The target is a DUF1653 domain-containing protein from Bacillaceae.

Target sequence: MDNKKVKIYRYYKGGIYLVTGKGKQTGTNEEMVIYEDAKGNTWIEPQSTFMADIEVCGVKVPRFEHLGNFYKSN

Starting antibody Fv, numbered sequentially along each chain: VH: QVQLVQSGAEVKKPGASVKVSCKAFGYTFDGDFIHWVRQAPGQGLEWVGWIIFRHGVINYAQKFQGRVTMTRDTSISTAYMELSRLRSDDTAVYYCARSPGDSSKSLALDYWGQGTMVTVSS VL: DIQMTQSPSSVSASVGDRVTIACRASQSIRSYLNWYQQRPGKAPQLLIYAASKLQSGVPSRFSGSGSGTDFTLTINSLQPEDFATYYCQQTRRLPLTFGGGTKLEIK

Co-folded model of the target and the binder:
């Protein structure tokens, strides 16, 4: 039985999120990231935005920074 | 008043297992990360791992992988850490501590349990 | 893994003194650095998060500074209750790691 790979990210404002999947938006074919917050809410946004850098007080930081990986069992 | 209360001290033989509990009082874990941190006598703090309380998702420090299991019971706001195949160098105080998962404090341990002494001796 | 190095390992000081404790990361942790105080026989308590932000209820004589790899905890005008062990912790990457601690003793 294969475990799903799940990546853990820190949002630049401090929250922790779990990336649980990817998909394409119908019509536009845009790559989307599917992720969950610590309370179990599901969020979806473009991969380009998720992976982007953002400027905070003149310093370029990742919008979501990778913390580590884990695997969920089915 | 928020309080994390841990189970009592344990004395174990090498090769045994121990299970420590951590129960929230004055609130319920919701969106919190529950961390386990240990401290050998006269030594510093060592992160063992965490459990995301709502999901049951875990991450363990590599040193403990294969010997530690973290679980939780959402109905009683309680987290557990079990450490198996104990050896004398596992003698330590084991703390639970929480960090909020959705705040700007990002993994800061702002509430701590009182600690559970685990002594492993032949 | 990111190693955290604290210095000094111990320091003796008097009430009213100003004390500075250093913490160095083996690679950049930006500002993902916390400070904890541990009084003898007690659990640690959060003092500073995000390198410089004071936890609620912590006296203003405590301050934190730094970014990247080099960080400082400063205690102005030491009080008797400040004699404790202090730990830094990085939270940029898993596994989370602590410095080795700095014991602050009364002179």
């Amino acid at each position: 039985m294969d475990n799903k790979k799940v990546k853990i990210y820190r949002y630049y404002k401090g929250g922790i999120y779990l990336v649980t999947g990817k998909g394409k938006q119908t019509g536009t074919n845009e790559e989307m990231v599917i992720y969950e917050d610590a309370k179990g809410n599901t969020w979806i946004e473009p991969q380009s935005t998720f992976m982007a850098d953002i400027e905070v007080c003149g310093v370029k930081v990742p919008r979501f920074e990778h913390l580590g990986n884990f695997y969920k069992s089915n | 008043q928020v309080q994390l209360v841990q189970s009592g001290a344990e004395v174990k033989k090498p090769g045994a297992s121990v299970k420590v509990s951590c129960k929230a009082f004055g609130y319920t874990f919701d969106g919190d990360f529950i961390h386990w941190v240990r401290q050998a006598p006269g030594q510093g703090l060592e992160w063992v791992g965490w459990i995301i309380f709502r999901h049951g998702v875990i991450n363990y420090a590599q040193k403990f992988q294969g010997r530690v299991t973290m679980t939780r019971d959402t109905s009683i706001s309680t987290a557990y850490m079990e450490l198996s195949r104990l050896r004398s160098d596992d003698t330590a105080v084991y703390y639970c501590a929480r960090s909020p998962g959705d705040s700007s404090k990002s993994l800061a341990l702002d509430y701590w349990g009182q600690g559970t002494m685990v002594t492993v001796s032949s | 893994d990111i190693q955290m190095t604290q210095s000094p390992s111990s320091v003796s000081a008097s009430v009213g003194d100003r004390v500075t404790i250093a913490c160095r990361a083996s690679q950049s942790i930006r500002s993902y650095l916390n400070w904890y105080q541990q009084r003898p026989g007690k659990a640690p308590q959060l003092l500073i998060y995000a390198a410089s932000k004071l936890q609620s209820g912590v006296p203003s004589r405590f301050s934190g500074s730094g970014s990247g790899t080099d960080f400082t905890l400063t205690i102005n005008s030491l009080q008797p209750e400040d004699f404790a062990t202090y730990y830094c912790q990085q939270t940029r990457r898993l596994p989370l790691t602590f410095g080795g601690g700095t014991k602050l003793e009364i002179k």

All structures here are computed models, and every binding outcome is predicted from them, not measured.

The first design carries heavy-chain D102T, in CDR-H3, where Asp102 forms a salt bridge with target Lys39. Predicted affinity rises, and this becomes the working design. Thr102 rests against Lys39, while heavy-chain Ser106 loses its packing against target Gly14. The lysine may be better served by a small neutral neighbour than by a charge that must shed water to pair with it.

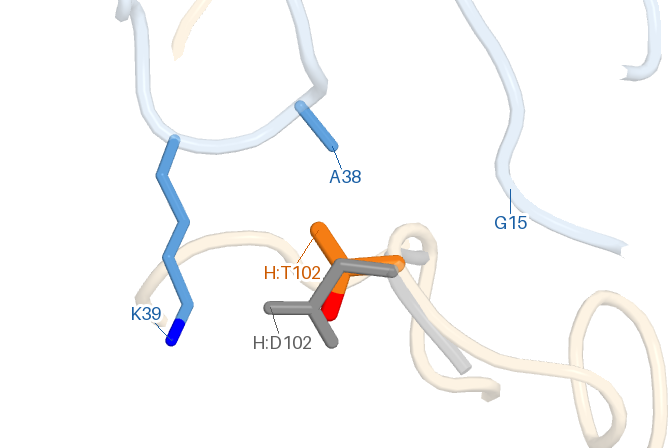
Heavy-chain D102T, with the old side chain in gray, the new one in orange, and target Gly15, Ala38 and Lys39 in blue. Dashes in these pictures mark polar contacts in a single prediction; only those that persist from model to model count as bonds in the text.

Light-chain Y32E replaces a CDR-L1 tyrosine that lies against target Arg10. The design scores level with the working design, so tyrosine stays. Glu32 makes a salt bridge with Arg10, but contacts elsewhere go, including a hydrogen bond from heavy-chain Ser106 to the target Gly14 backbone. The new charge pair may only offset what is lost.

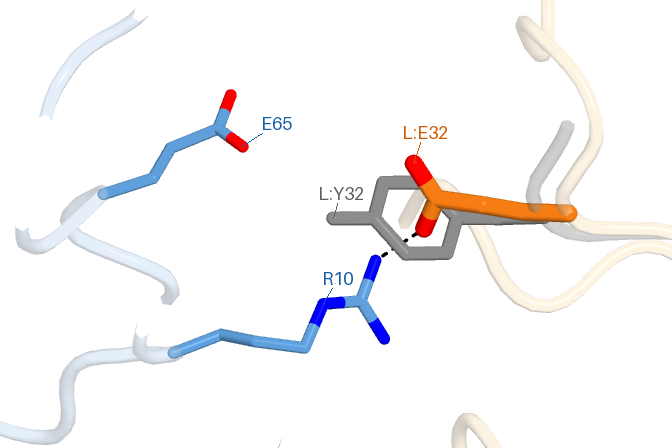
Light-chain Y32E with target Arg10 and Glu65.

In the same loop, light-chain R30G removes a side chain that touches target Val61 and pairs with target Glu65. Predicted affinity is essentially unchanged, and Arg30 is retained. Gly30 has no lasting contact with the target, while the light-chain Arg92 backbone gains a hydrogen bond to target Arg10. The salt bridge from position 30 appears dispensable.

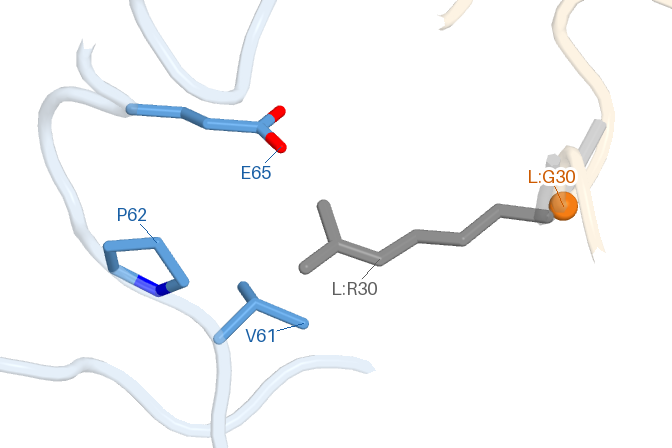
Light-chain R30G with target Val61, Pro62 and Glu65.

Heavy-chain G31S adds a small side chain in CDR-H1, where glycine only grazes target Ala38 and Lys39. The result is a predicted loss, and the replacement is dropped. Ser31 packs against both residues, but heavy-chain Arg54 and His55 lose contact with target Gly40 and Ala38, respectively. The backbone hydrogen bond between heavy-chain Gly101 and target Ile16 also goes. Filling this space seems to unsettle more useful contacts.

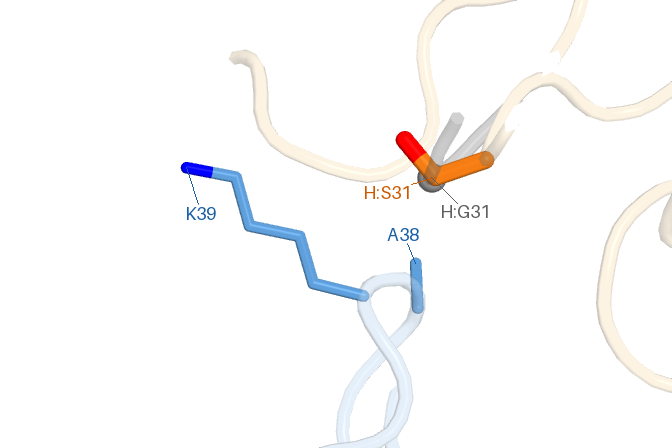
Heavy-chain G31S beside target Ala38 and Lys39.

Heavy-chain G31Y puts an aromatic ring at that same lightly touching position. This design scores below the working design, so Gly31 stays. Tyr31 meets target Ala38 and Lys39 and hydrogen-bonds to the Lys39 backbone, while heavy-chain Arg54 loses its hold on target Lys39 and Gly40. Since both a small and a large side chain disturb Arg54, glycine probably leaves room for CDR-H2 to settle against this target loop.

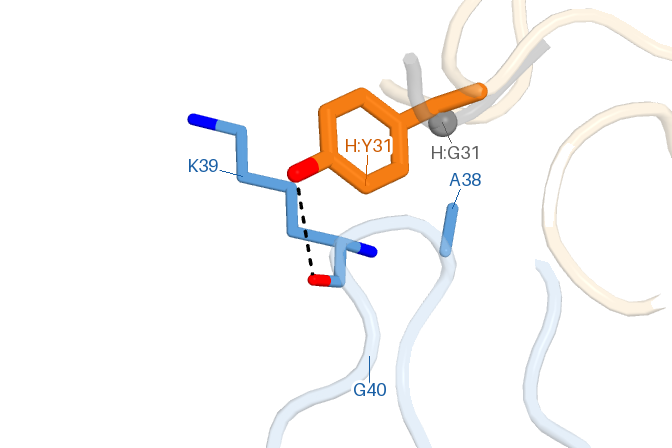
Heavy-chain G31Y beside target Ala38, Lys39 and Gly40.

Heavy-chain G56N alters a CDR-H2 glycine that shares a backbone hydrogen bond with target Ser73. By the model, the design is about as likely to bind as before, and it is set aside. Asn56 keeps that bond and adds another to the Ser73 backbone, but heavy-chain Ile58 and Met70 lose their bonds to target Tyr71 and Ser73. This looks like an even trade.

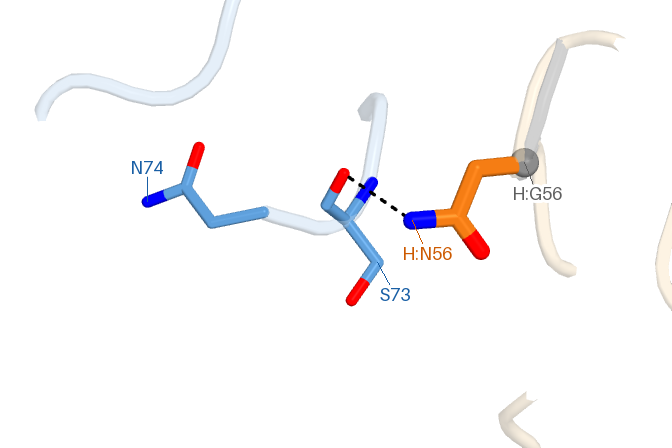
Heavy-chain G56N near target Ser73 and Asn74.

Heavy-chain D30E lengthens an acidic CDR-H1 side chain that rests on target Lys39. Predicted affinity holds steady, and Asp30 remains. Glu30 only brushes the lysine, suggesting that close packing from this position matters little.

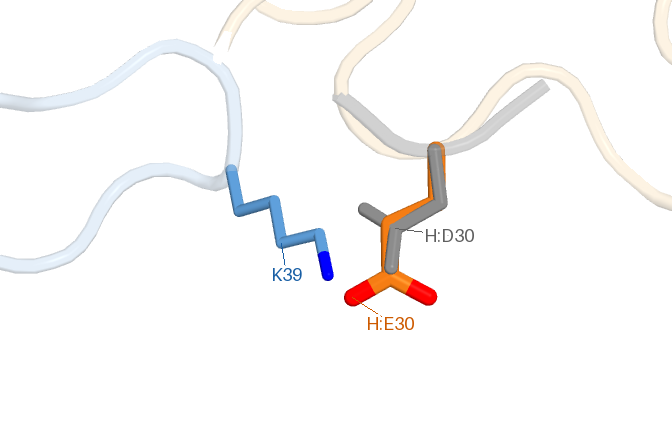
Heavy-chain D30E with target Lys39.

Light-chain T91S removes a methyl group in CDR-L3, where Thr91 hydrogen-bonds to target Arg10 through both backbone and side chain. It brings a predicted gain and joins heavy-chain D102T in the working design. Ser91 keeps only the backbone bond, but Arg10 gains bonds to heavy-chain Ser106 and the light-chain Arg92 backbone. Ser106 also shifts its packing from target Ile16 to Gly14. The smaller residue may let the target arginine sit more comfortably between the two chains.

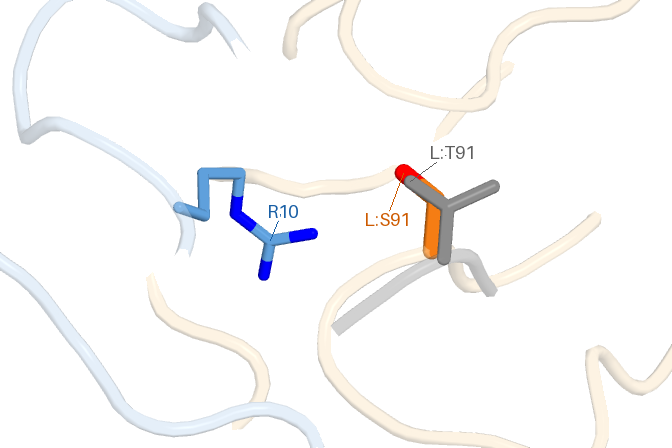
Light-chain T91S with target Arg10.

Heavy-chain F33I exchanges a CDR-H1 ring lying on target Ile16 for a branched aliphatic group. The design is more likely to bind, by the model, and the replacement is carried forward. Ile33 still contacts Ile16. Heavy-chain Ile52 moves from target Leu18 to Ile8, heavy-chain Val57 also reaches Ile8, and heavy-chain Thr102 picks up packing against target Lys39, although heavy-chain Ser106 loses its bond to target Gly14. Less bulk plausibly lets the neighbouring hydrophobic residues fit the target's strands better.

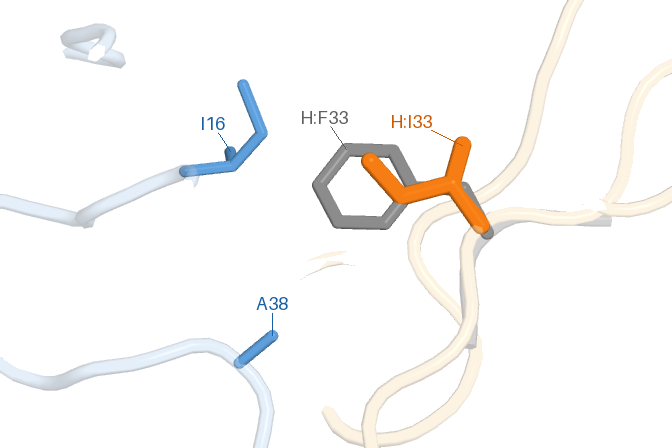
Heavy-chain F33I beside target Ile16 and Ala38.

Heavy-chain S104P changes a CDR-H3 serine in glancing contact with target Lys13 and Gly14. There is no clear predicted gain or loss, so the working design stands. Pro104 just skims Lys13, and heavy-chain Thr102 loses contact with target Lys39. The loop seems to tolerate a more rigid residue without profiting from it.

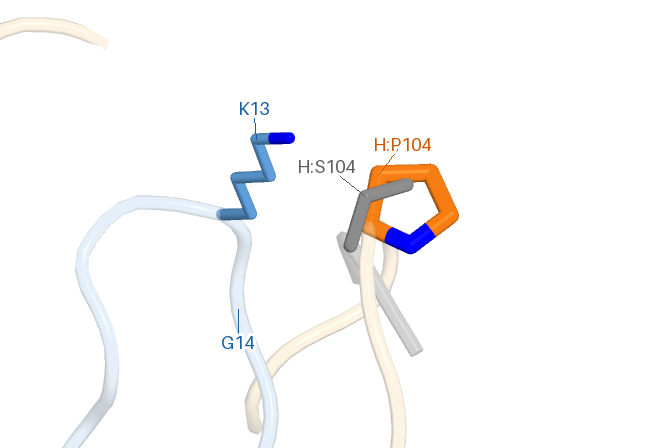
Heavy-chain S104P near target Lys13 and Gly14.

Heavy-chain S104E swaps the same serine, close to target Lys13, for an acid. It scores about the same as the working design and is not kept. Glu104 remains at the margin and forms no salt bridge. Heavy-chain Thr102 gains contacts with target Asp37 and Ala38, while target Arg10 loses bonds to heavy-chain Ser106 and light-chain Tyr32. Position 104 probably engages too little for either replacement to matter.

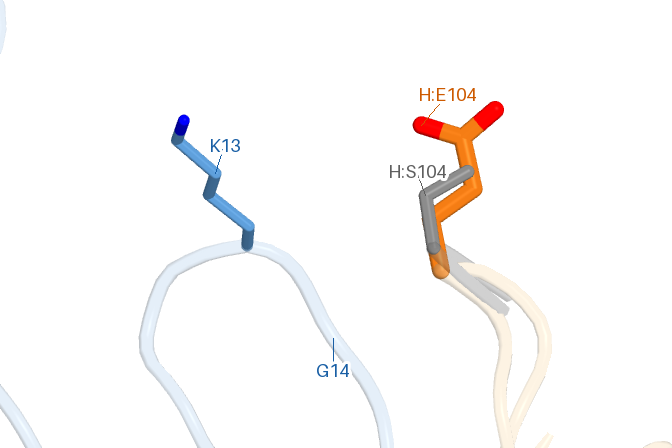
Heavy-chain S104E near target Lys13 and Gly14.

Heavy-chain L107Q puts a polar amide in place of a CDR-H3 leucine that leans on target Ile16. Predicted affinity hardly moves, and Leu107 stays. Gln107 makes only faint contact with target Arg10 and Leu67. Heavy-chain Ser106 gives up its bond to Arg10 and settles against target Gly15 and Ile16, perhaps covering for the missing leucine.

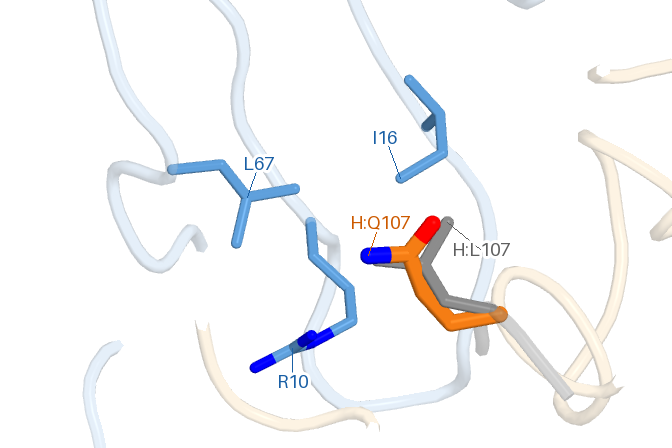
Heavy-chain L107Q with target Arg10, Ile16 and Leu67.

Heavy-chain H55I replaces a CDR-H2 histidine that sits against target Leu18 and Ala38 and hydrogen-bonds to target Glu36. Predicted affinity falls sharply, and His55 is retained. Ile55 keeps only the Leu18 contact, and heavy-chain Arg54 loses its bond to the target Lys39 backbone and its packing with Gly40. Isoleucine offers the glutamate no polar partner, which likely weakens the seating of this whole turn.

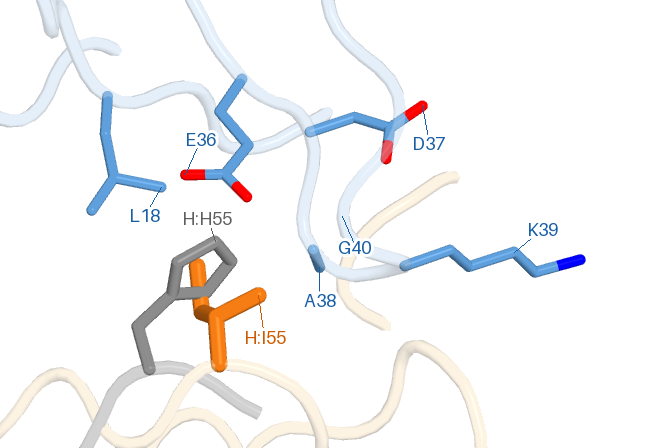
Heavy-chain H55I with target Leu18 and the stretch from Glu36 to Gly40.

Heavy-chain V57Y enlarges a CDR-H2 valine nestled among target Val6, Ile8 and Phe70. The model makes this design less likely to bind, and it is discarded. Tyr57 keeps Val6 and Phe70 and reaches target Leu18, Tyr71 and Lys72, yet both it and heavy-chain Ile52 are no longer packed against Ile8. Broader contact apparently cannot make up for a close fit there.

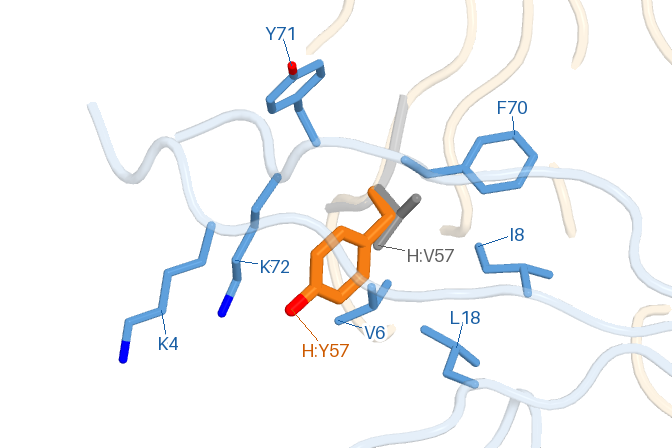
Heavy-chain V57Y among target Val6, Ile8, Leu18, Phe70, Tyr71 and Lys72.

Heavy-chain V57D brings a charge to the valine's place beside target Val6, Ile8 and Phe70. The predicted loss is large, so Val57 stays. Asp57 touches Phe70 and forms a salt bridge with target Lys72, but leaves Val6 and Ile8. Heavy-chain Ile52 again loses Ile8, though heavy-chain Trp50 now reaches it. Both replacements suggest that this patch suits a compact nonpolar group, and a carboxylate probably adds the cost of shedding water.

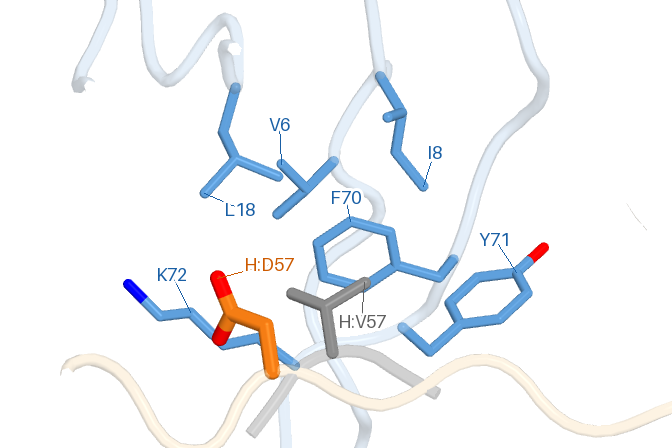
Heavy-chain V57D among target Val6, Ile8, Leu18, Phe70, Tyr71 and Lys72.

The best design of the series combines heavy-chain F33I and D102T with light-chain T91S, and its predicted affinity is far above that of the start. Its interface is modelled with confidence.

Final sequence: VH: QVQLVQSGAEVKKPGASVKVSCKAFGYTFDGDIIHWVRQAPGQGLEWVGWIIFRHGVINYAQKFQGRVTMTRDTSISTAYMELSRLRSDDTAVYYCARSPGTSSKSLALDYWGQGTMVTVSS VL: DIQMTQSPSSVSASVGDRVTIACRASQSIRSYLNWYQQRPGKAPQLLIYAASKLQSGVPSRFSGSGSGTDFTLTINSLQPEDFATYYCQQSRRLPLTFGGGTKLEIK

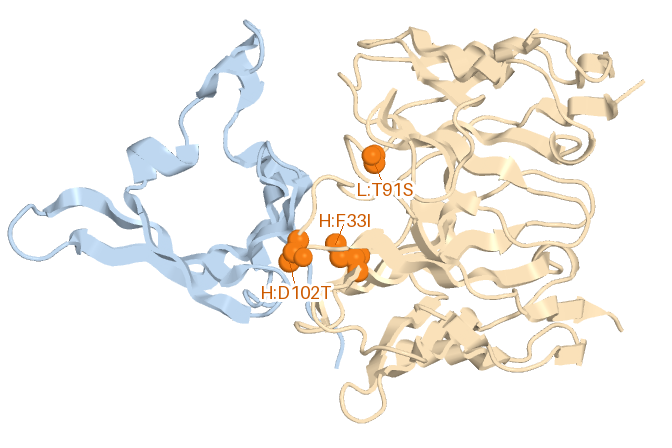
The final complex, with the target in pale blue, the binder in pale orange and the side chains that differ from the start as orange spheres.

Against this target, the predictions favor compact hydrophobic side chains on the strands: heavy-chain Ile33 on target Ile16, heavy-chain Ile52 on target Ile8, and heavy-chain Val57 among target Val6, Ile8 and Phe70. Along the target stretch from Glu36 to Gly40, they favor heavy-chain His55 as a hydrogen-bond partner for the glutamate, an undisturbed heavy-chain Arg54, and neutral threonine over aspartate at heavy-chain position 102. At target Arg10, they favor a small serine at light-chain position 91, with hydrogen bonds supplied by both chains.

The replacements tried at heavy-chain positions 30, 56, 104 and 107 and light-chain positions 30 and 32 make little predicted difference, and an added salt bridge does not by itself promise a gain. On the heavy chain, the predictions argue against adding a side chain at Gly31, giving up the polar contact of His55, or putting a bulky ring or a negative charge in place of Val57.